The target was the DUF4258 domain-containing protein from Saganbacteria, or possibly one domain of it.

Target sequence: MLVYHPHAEKQLTERGIAKAEVERVINKPHQVLTTGIPGRQVAQKILSKGGKRFLYRVVYAIENTTKIVITAYRTSKIKKYLREVYNEG

Starting antibody Fv, with heavy chain (HC) and light chain (LC) each numbered sequentially: VH: QVQLVQSGAEVKKPGSSVKVSCKASGYQFTNQIIHWVRQAPGQGLEWIGYIIPNTGKTEYNQNFKDKATITADESTNTAYMELSSLRSEDTAFYFCARIGVLHDYWGQGTTVTVSS VL: DIQLTQSPSSLSASVGDRVTMSCKSSQSLYNPWENLDLVAWYQQKPGKAPKLLIYWAKVLQSGVPSRFSGSGSGTDFTLTISSLQPEDIATYYCHQSLRLWTFGGGTKLEIK

This is the structural model for those sequences.
């Protein structure tokens, strides 16, 4: 079950990210990462929007069987975020 | 309904050890972090450490690395904290807590008294 | 290690007063992955477990009266009670979860 925290709702609205895009990322991610904060996960996936490629990142927590979306963002700076993946810790 | 139920009060002599239990119900124990916190009489809250039950991964406050050992038993949904080489300054209330984004759940607390 | 310093250590106020208390961190508590400050405020009454009031610096926990609010960012955080009630007699702790856990030393609130 997927639930959105009000903070995530605000972030999605401000960033123009649809819940359908979040679902595509979290349900079939290219990668799932940890943030160094126990109980937090980041699902990420490259998606096209308007003919342009973006790395979408969805930050979520799991409580019981529920995934709680905390925030999401997207970036065209895909190489920068690959470096962060290897340096998390 | 999520509950954390801790074992009963303990009275111990200096130099002995104690093992406090924290039994969880109403949620998936294996993937939820359990923290341990103490509070000496008249003092503030002091974090001891945590465990992730399904991996057994622990982290400790540096002040407790040689004092506390945190374990978990997935088959009984129970976390444990063992205190070794007890001294009078280990007299305190001890809490377990499961922390989520939406809800915090705390055990009722266990008094450990160390006296001659 | 992240240190949290609370002030004042004790505070006395009258019913109906606006009450503020401070928590200062030795390091920024901002988490850029989430765009959140990972600060919480707990209320504790004698003989009881702590009760979560505010998380992520500003978010009111479900079931907590709206007279409680949190503010601040980075290293400086404030808990406010807009109109003090008799049942608010307690010790208040700030807490960080950015790197492991740290509690502040607490602010003991009493009613005149």
């Amino acid at each position: 079950m997927l639930v959105y925290h009000p903070h995530a709702e605000k972030q999605l609205t401000e960033r123009g990210i649809a819940k359908a895009e979040v679902e595509r990322v979290i349900n079939k991610p290219h990668q799932v990462l940890t943030t160094g904060i126990p109980g937090r996960q980041v699902a990420q996936k490259i998606l096209s929007k308007g003919g342009k490629r973006f790395l979408y990142r969805v930050v979520y927590a799991i409580e019981n069987t529920t995934k709680i979306v905390i925030t999401a963002y997207r970036t065209s700076k895909i190489k920068k975020y690959l470096r962060e993946v290897y340096n998390e810790g | 309904q999520v509950q954390l139920v801790q074992s009963g009060a303990e009275v111990k002599k200096p130099g002995s050890s104690v093992k406090v239990s924290c039994k969880a119900s109403g949620y998936q124990f294996t993937n939820q972090i359990i923290h341990w916190v103490r509070q000496a009489p008249g003092q503030g809250l002091e974090w001891i450490g945590y465990i992730i039950p399904n991996t057994g991964k622990t982290e400790y406050n540096q002040n407790f690395k040689d004092k506390a050992t945190i374990t978990a038993d997935e088959s009984t949904n129970t976390a444990y904290m063992e205190l070794s080489s007890l001294r009078s300054e280990d007299t305190a209330f001890y809490f377990c807590a499961r922390i989520g984004v939406l809800h915090d759940y705390w055990g009722q607390g266990t008094t450990v008294t160390v006296s001659s | 290690d992240i240190q949290l310093t609370q002030s004042p250590s004790s505070l006395s106020a009258s019913v109906g007063d606006r009450v503020t208390m401070s928590c200062k961190s030795s390091q920024s508590l901002y988490n850029p992955w989430e765009n959140l400050d990972l600060v919480a405020w707990y209320q504790q009454k004698p003989g009881k477990a702590p009760k979560l009031l505010i998380y992520w610096a500003k978010v009111l926990q479900s079931g907590v009266p709206s007279r409680f609010s949190g503010s601040g960012s980075g290293t400086d955080f404030t808990l406010t009670i807009s109109s003090l009630q008799p049942e608010d007699i307690a010790t208040y702790y700030c807490h960080q979860s950015l790197r492991l856990w740290t509690f502040g030393g607490g602010t003991k609130l009493e009613i005149k």

All structures and binding effects here were model predictions, and experiments might show something different.

## Mutant 1

HC I33Y replaced a residue resting on target Pro38, and LC L98Q one that grazed target Ile37. According to the prediction, the pair held the target less well than the starting design, which remained the reference. HC Tyr33 reached target Pro38 and Gly39, but HC Tyr50 lost Pro38, so the new ring may have displaced its neighbour.

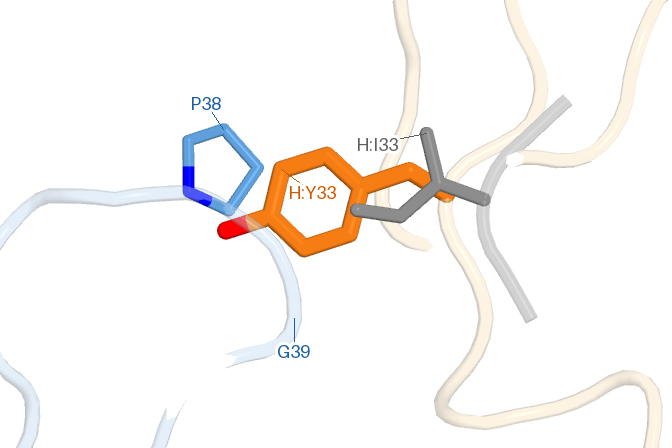
HC I33Y near target Pro38 and Gly39, with the old side chain gray, the new one orange and target residues blue. Each close-up shows one of several predicted models, with close polar atoms joined by dashes; some don't hold up in repeat predictions, and the text doesn't count them.

## Mutant 2

HC Gln32, hydrogen-bonded to the target's Ile62 backbone, and LC Leu38, against target Ile37, underwent Q32F and L38Y. With these in place, predicted binding fell. HC Phe32 traded the hydrogen bond for packing on target Ile62 and Glu63. LC Tyr38 bonded to target Arg40 while LC Glu34 lost packing there, suggesting crowding.

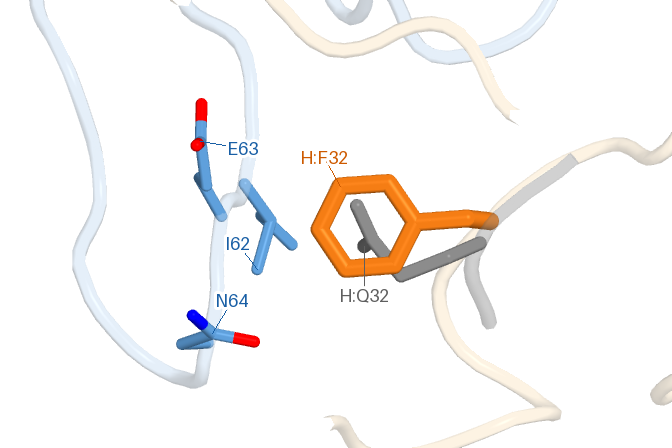
HC Q32F with target Ile62, Glu63 and Asn64.

## Mutant 3

HC G26L and LC V59I altered residues that only brushed target Asn64 and His5, respectively. The modelled complex was about as stable as before, and the reference stood. Neither larger side chain found a lasting contact, probably because both lay at the rim.

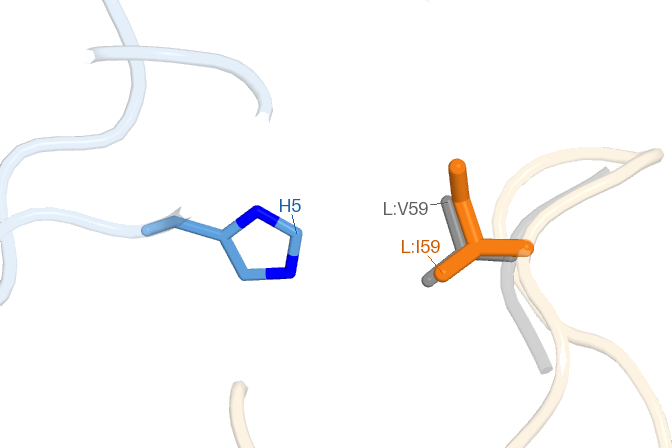
LC V59I beside target His5.

## Mutant 4

LC L38D put a charge where leucine had met target Ile37, and LC V59I recurred near target His5. Against the reference, predicted affinity dropped. LC Asp38 hardly reached Ile37. Since V59I had appeared in a neutral mutant, a carboxylate facing this hydrophobic residue was the likelier cause.

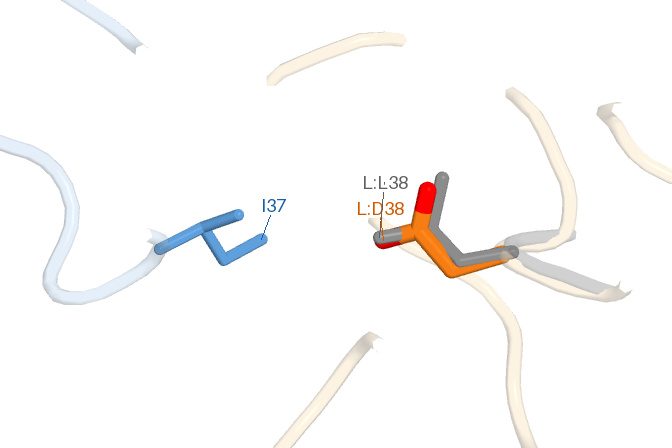
LC L38D beside target Ile37.

## Mutant 5

The changes were HC Q28E, at a contact with target Asn64, and LC L36Q, at one with target His7. The predicted hold became far looser. Both new residues formed hydrogen bonds to those partners, but LC Glu34 lost its backbone bond to His7, and HC Leu102 its own to target Glu63. The new polar contacts may not have repaid those losses.

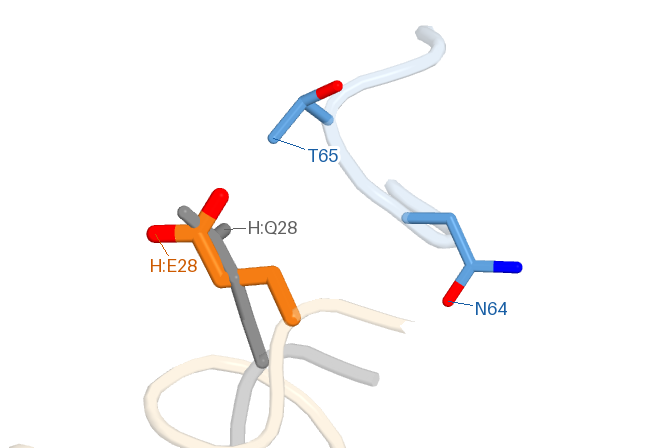
HC Q28E with target Asn64 and Thr65.

## Mutant 6

HC G100Y enlarged a glycine skimming target Glu63, while LC W56N removed a ring lying against target His5 and Ile70. The prediction made this binder much worse at holding the target, and it could not be placed reliably. Lost aromatic packing or a crowded HC CDR3 could have been responsible.

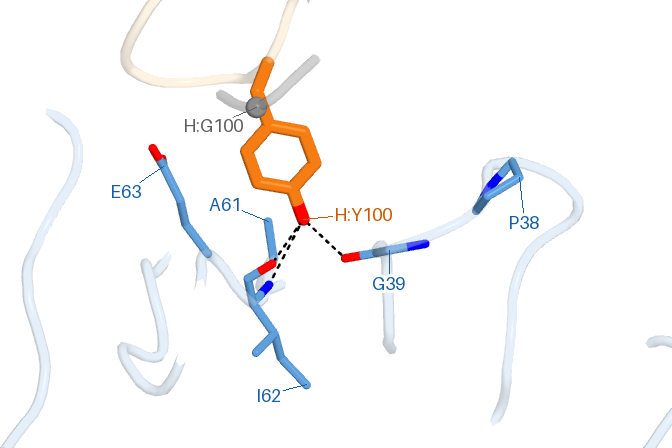
HC G100Y with target Pro38, Gly39, Ala61, Ile62 and Glu63.

## Mutant 7

HC Y50T shortened a residue touching target Pro38. LC E34Y replaced one that paired with target Arg40, lay against Val59 and Ile70, and bonded through its backbone to His7. Computed binding fell sharply, leaving no trustworthy pose. A bulky neutral ring may have suited the space by Arg40 poorly, though the lost HC ring could also have mattered.

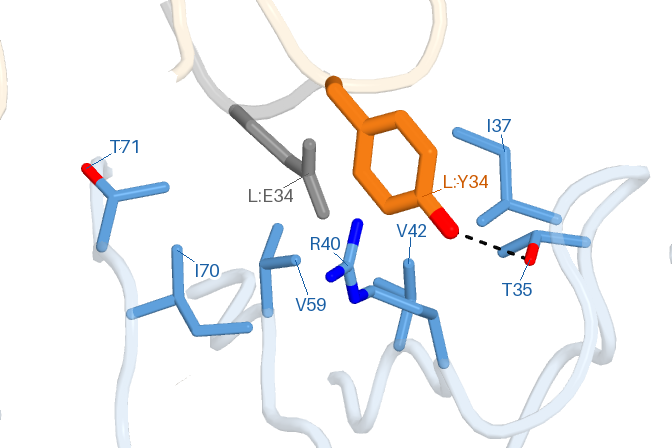
LC E34Y among target Thr35, Ile37, Arg40, Val42, Val59, Ile70 and Thr71.

## Mutant 8

HC G26Q, at the fringe by target Asn64, accompanied HC I33F, at the target Pro38 contact. The complex was predicted to be less stable. HC Gln26 made no steady contact, and HC Phe33 covered target Pro38 and Gly39. Both aromatics tried here had widened the contact in poorer mutants, hinting that compact isoleucine fitted better.

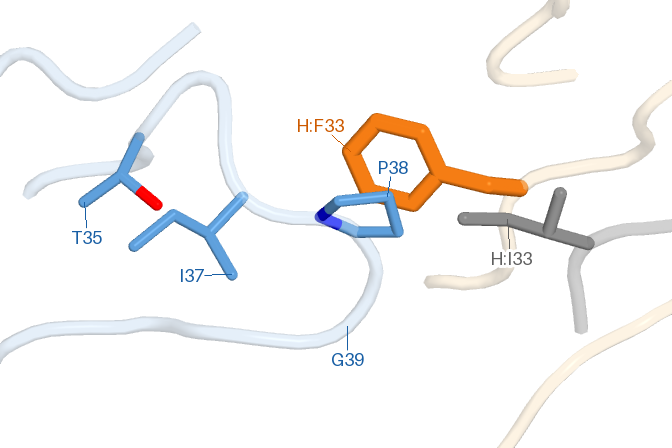
HC I33F with target Thr35, Ile37, Pro38 and Gly39.

## Mutant 9

HC L102D changed a residue that packed against target Ile68 and backbone-bonded to Glu63; LC N35Y changed one barely reaching target His7 and Gln11. Predicted affinity stayed near baseline, so neither was kept. HC Asp102 gave up those contacts, while LC Tyr35 met target Tyr73 and LC Trp33 gained a backbone bond to it. Gain and loss may have cancelled.

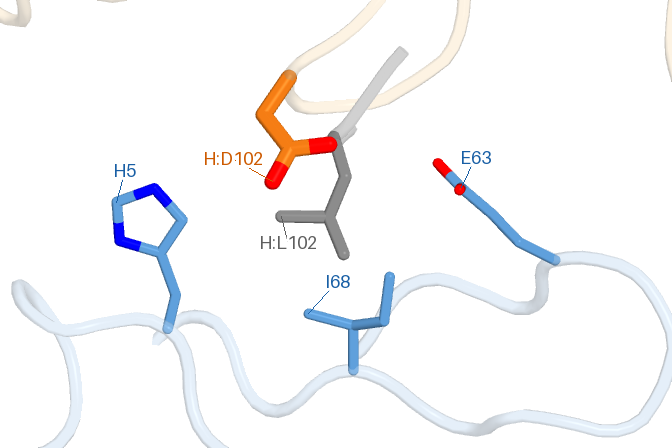
HC L102D with target His5, Glu63 and Ile68.

## Mutant 10

HC Y27W enlarged a residue just touching target Asn64, and LC E34D shortened the partner of target Arg40. The modelled hold was neither tighter nor looser, and the reference stayed. HC Trp27 remained peripheral, and LC Asp34 retained only target Val59. The salt bridge thus seemed dispensable, at least with a small acid in place.

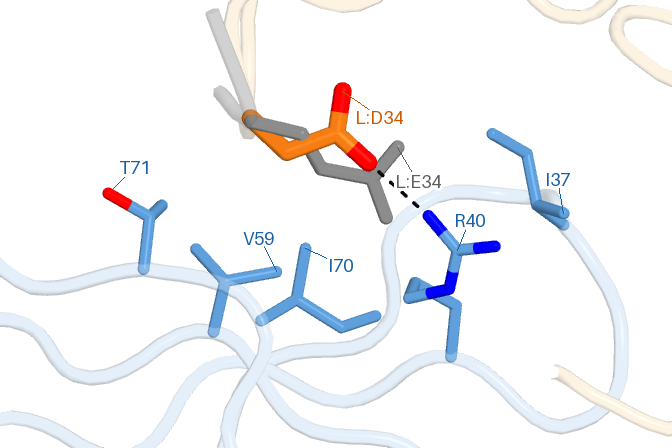
LC E34D with target Ile37, Arg40, Val59, Ile70 and Thr71.

## Mutant 11

LC N35R and L36I altered neighbours by target His7, which the asparagine grazed and the leucine packed against. According to the prediction, the binder held the target better, and this mutant became the reference. LC Arg35 lay against target Tyr73 and hydrogen-bonded to Tyr81, while LC Ile36 only brushed target Ile70. HC Val101 shifted from target Ile68 to Ala61 and Ile70. Arginine's reach and flat, hydrogen-bonding tip plausibly suited the tyrosines, although it was not tested alone.

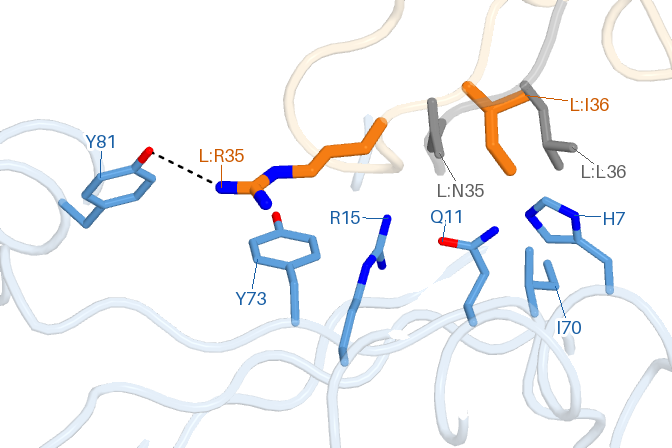
LC N35R and L36I with target His7, Gln11, Arg15, Ile70, Tyr73 and Tyr81.

## Mutant 12

HC Y50F and LC L98F changed residues that now only skimmed target Pro38 and Ile37, respectively. With both in place, predicted binding fell steeply. Neither phenylalanine touched the target consistently, and the contacts did not explain so large a loss.

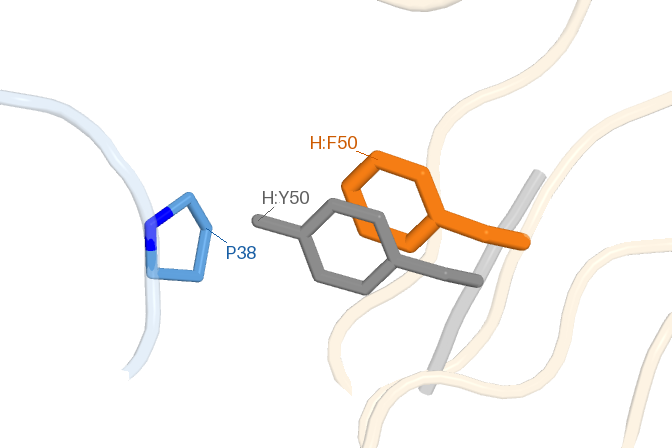
HC Y50F near target Pro38.

## Mutant 13

LC I36L restored leucine near target Ile70, and LC W56F shrank the ring spanning target His5, His7 and Ile70. The complex was expected to be about as stable as the reference, which was retained. LC Phe56 kept Ile70 and LC Leu36 regained His7, so a smaller aromatic apparently sufficed in this pairing.

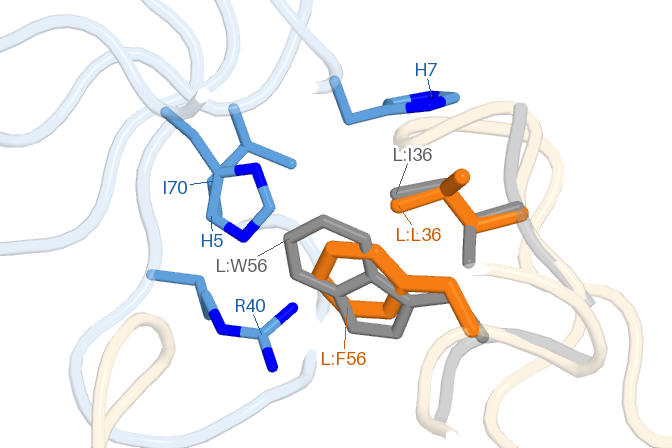
LC W56F and I36L with target His5, His7, Arg40 and Ile70.

## Mutant 14

HC Q32F replaced a residue now only brushing target Glu63 and Asn64. LC W33E removed a ring spread over target Leu33, Thr35, Val42, Arg57 and Val85, from a position backbone-bonded to Tyr73. Together they lowered predicted affinity relative to the reference. LC Glu33 kept Thr35 and the backbone bond and formed a salt bridge with Arg57, but shed the hydrophobic contacts. HC Phe32 lay against Glu63 and Asn64, polar surroundings that may have suited it poorly.

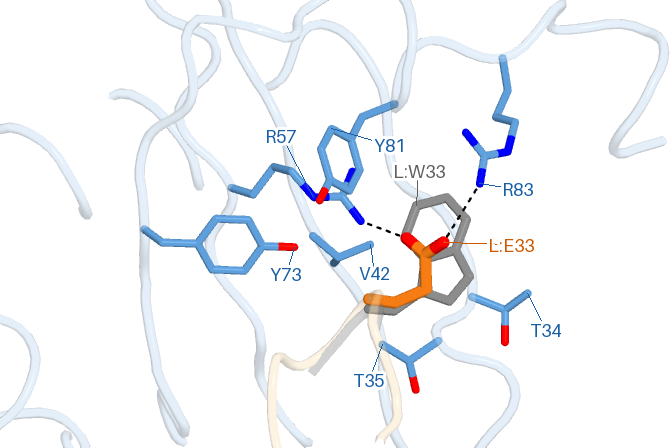
LC W33E with target Thr34, Thr35, Val42, Arg57, Tyr73, Tyr81 and Arg83.

## Mutant 15

HC V101S made polar a residue nestled against target His5, Ala61 and Ile70 and backbone-bonded to Glu63. LC R35Y replaced the partner of target Tyr73 and Tyr81. The predicted grip was much looser, with no dependable pose. Tyrosine at LC 35 had been tolerated in mutant 9, casting more suspicion on the loss of valine's hydrophobic packing.

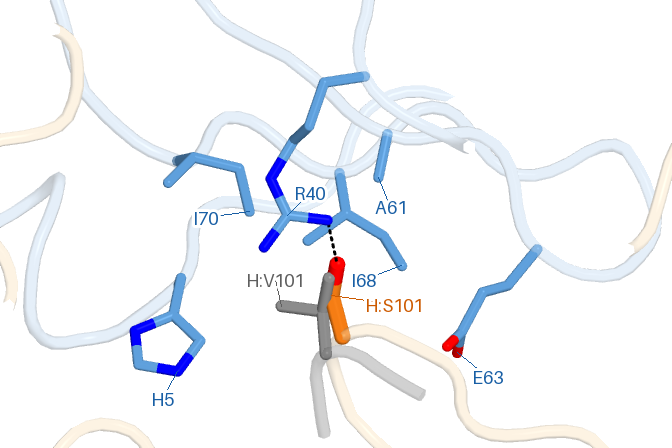
HC V101S with target His5, Arg40, Ala61, Glu63, Ile68 and Ile70.

## Mutant 16

HC I99Q changed a residue with no stable target contact, and LC W33E again removed the ring by target Val42 and Arg57. The model rated this binder better at holding the target, and it became the reference. LC Glu33 now paired with both target Arg57 and Arg83, an acid matching a basic patch. HC Gln99 stayed off the target, but HC Gln32 and Val101 settled against target Glu63. The contrast with mutant 14 could have reflected the absence of Q32F, an indirect benefit of I99Q, or both.

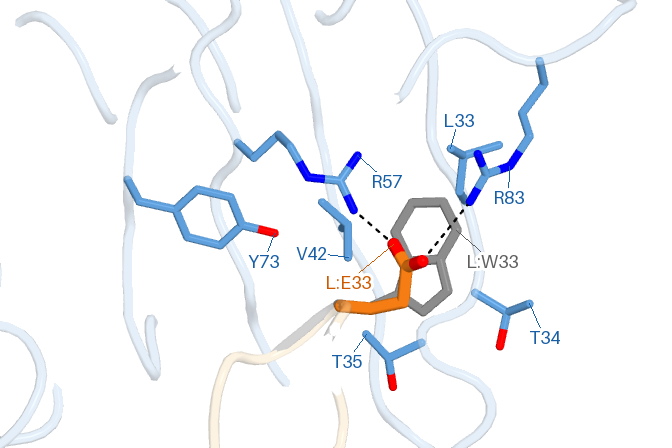
LC W33E with target Leu33, Thr34, Thr35, Val42, Arg57, Tyr73 and Arg83.

## Mutant 17

HC L102F enlarged a residue against target His5 and Ile68. LC E34R reversed the charge of one that contacted target Thr35 and Val59 and paired with Arg40. Predicted binding dropped heavily, and no convincing pose emerged. Repulsion from Arg40 was a plausible cause, possibly compounded by the added bulk.

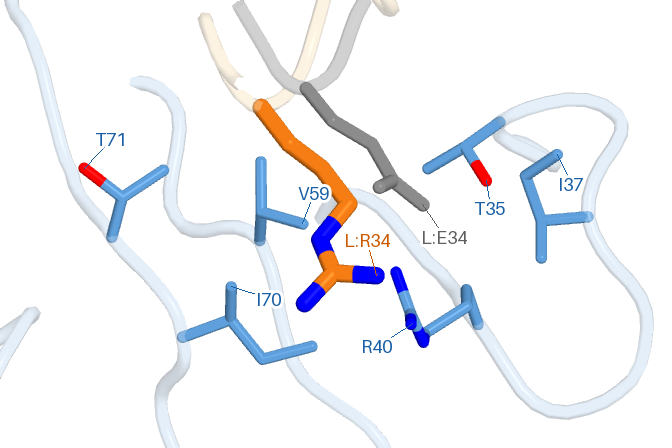
LC E34R, laid onto the earlier design's pose, with target Thr35, Ile37, Arg40, Val59, Ile70 and Thr71.

## Mutant 18

HC F29S altered a residue without steady target contact, and HC G100L one grazing target Glu63. Computed stability was essentially unchanged, and neither was adopted. HC Leu100 packed against Glu63, but HC Arg98 lost its salt bridge there and HC Gln28 left target Asn64, perhaps offsetting the gain.

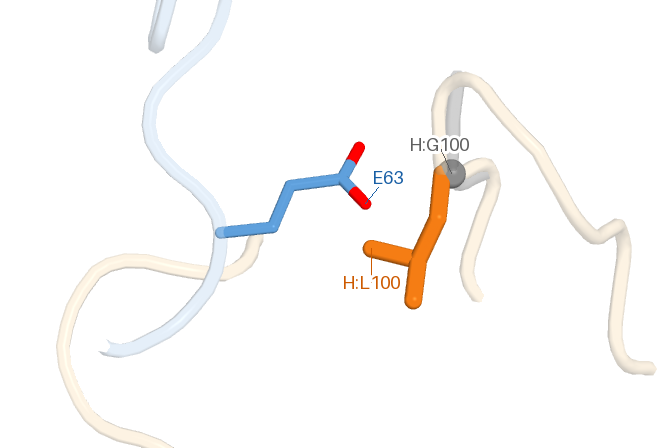
HC G100L beside target Glu63.

## The final design and the target's preferences

Mutant 16 was the best overall, carrying HC I99Q and LC W33E, N35R and L36I. It was predicted to bind far better than the start, with a confidently modelled interface.

Final sequence: VH: QVQLVQSGAEVKKPGSSVKVSCKASGYQFTNQIIHWVRQAPGQGLEWIGYIIPNTGKTEYNQNFKDKATITADESTNTAYMELSSLRSEDTAFYFCARQGVLHDYWGQGTTVTVSS VL: DIQLTQSPSSLSASVGDRVTMSCKSSQSLYNPEERIDLVAWYQQKPGKAPKLLIYWAKVLQSGVPSRFSGSGSGTDFTLTISSLQPEDIATYYCHQSLRLWTFGGGTKLEIK

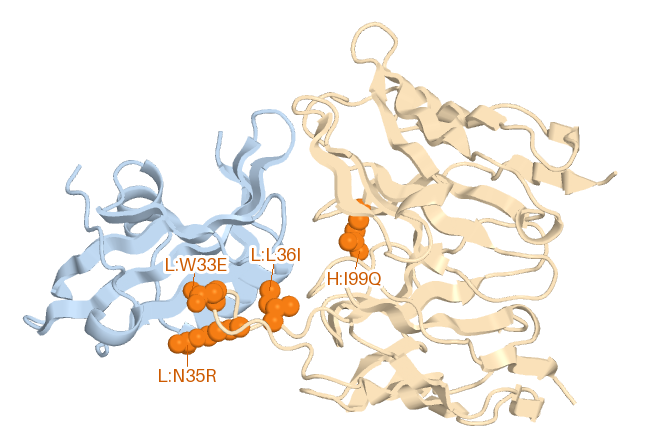
The whole final complex, with the target pale blue, the binder pale orange and side chains that differ from the start as orange spheres.

Because every mutant paired its changes, single-residue preferences remained inferences. The predictions favored a charged LC CDR1: glutamate at LC 33 facing target Arg57 and Arg83, an acid at LC 34 near target Arg40, and arginine at LC 35 reaching target Tyr73 and Tyr81.

They also favored hydrophobic side chains on the target's His5, Ala61, Ile68 and Ile70 surface, supplied by HC Val101, the more negotiable HC Leu102 and an aromatic at LC 56, with LC Tyr55 hydrogen-bonding to His5. Aliphatic LC Leu38 and HC Ile33 suited target Ile37 and Pro38, while polar HC Gln28, Asn31, Gln32 and Arg98 served target Glu63 and Asn64.

The predictions argued against aromatics at HC 32 or 33, tyrosine or aspartate at LC 38, bulk or positive charge at LC 34, and small polar residues at HC 101 or LC 56. Both replacements of HC Tyr50 also fared badly, for unclear reasons. Enlarging rim residues brought no predicted gain, and new contacts often came at the cost of existing ones.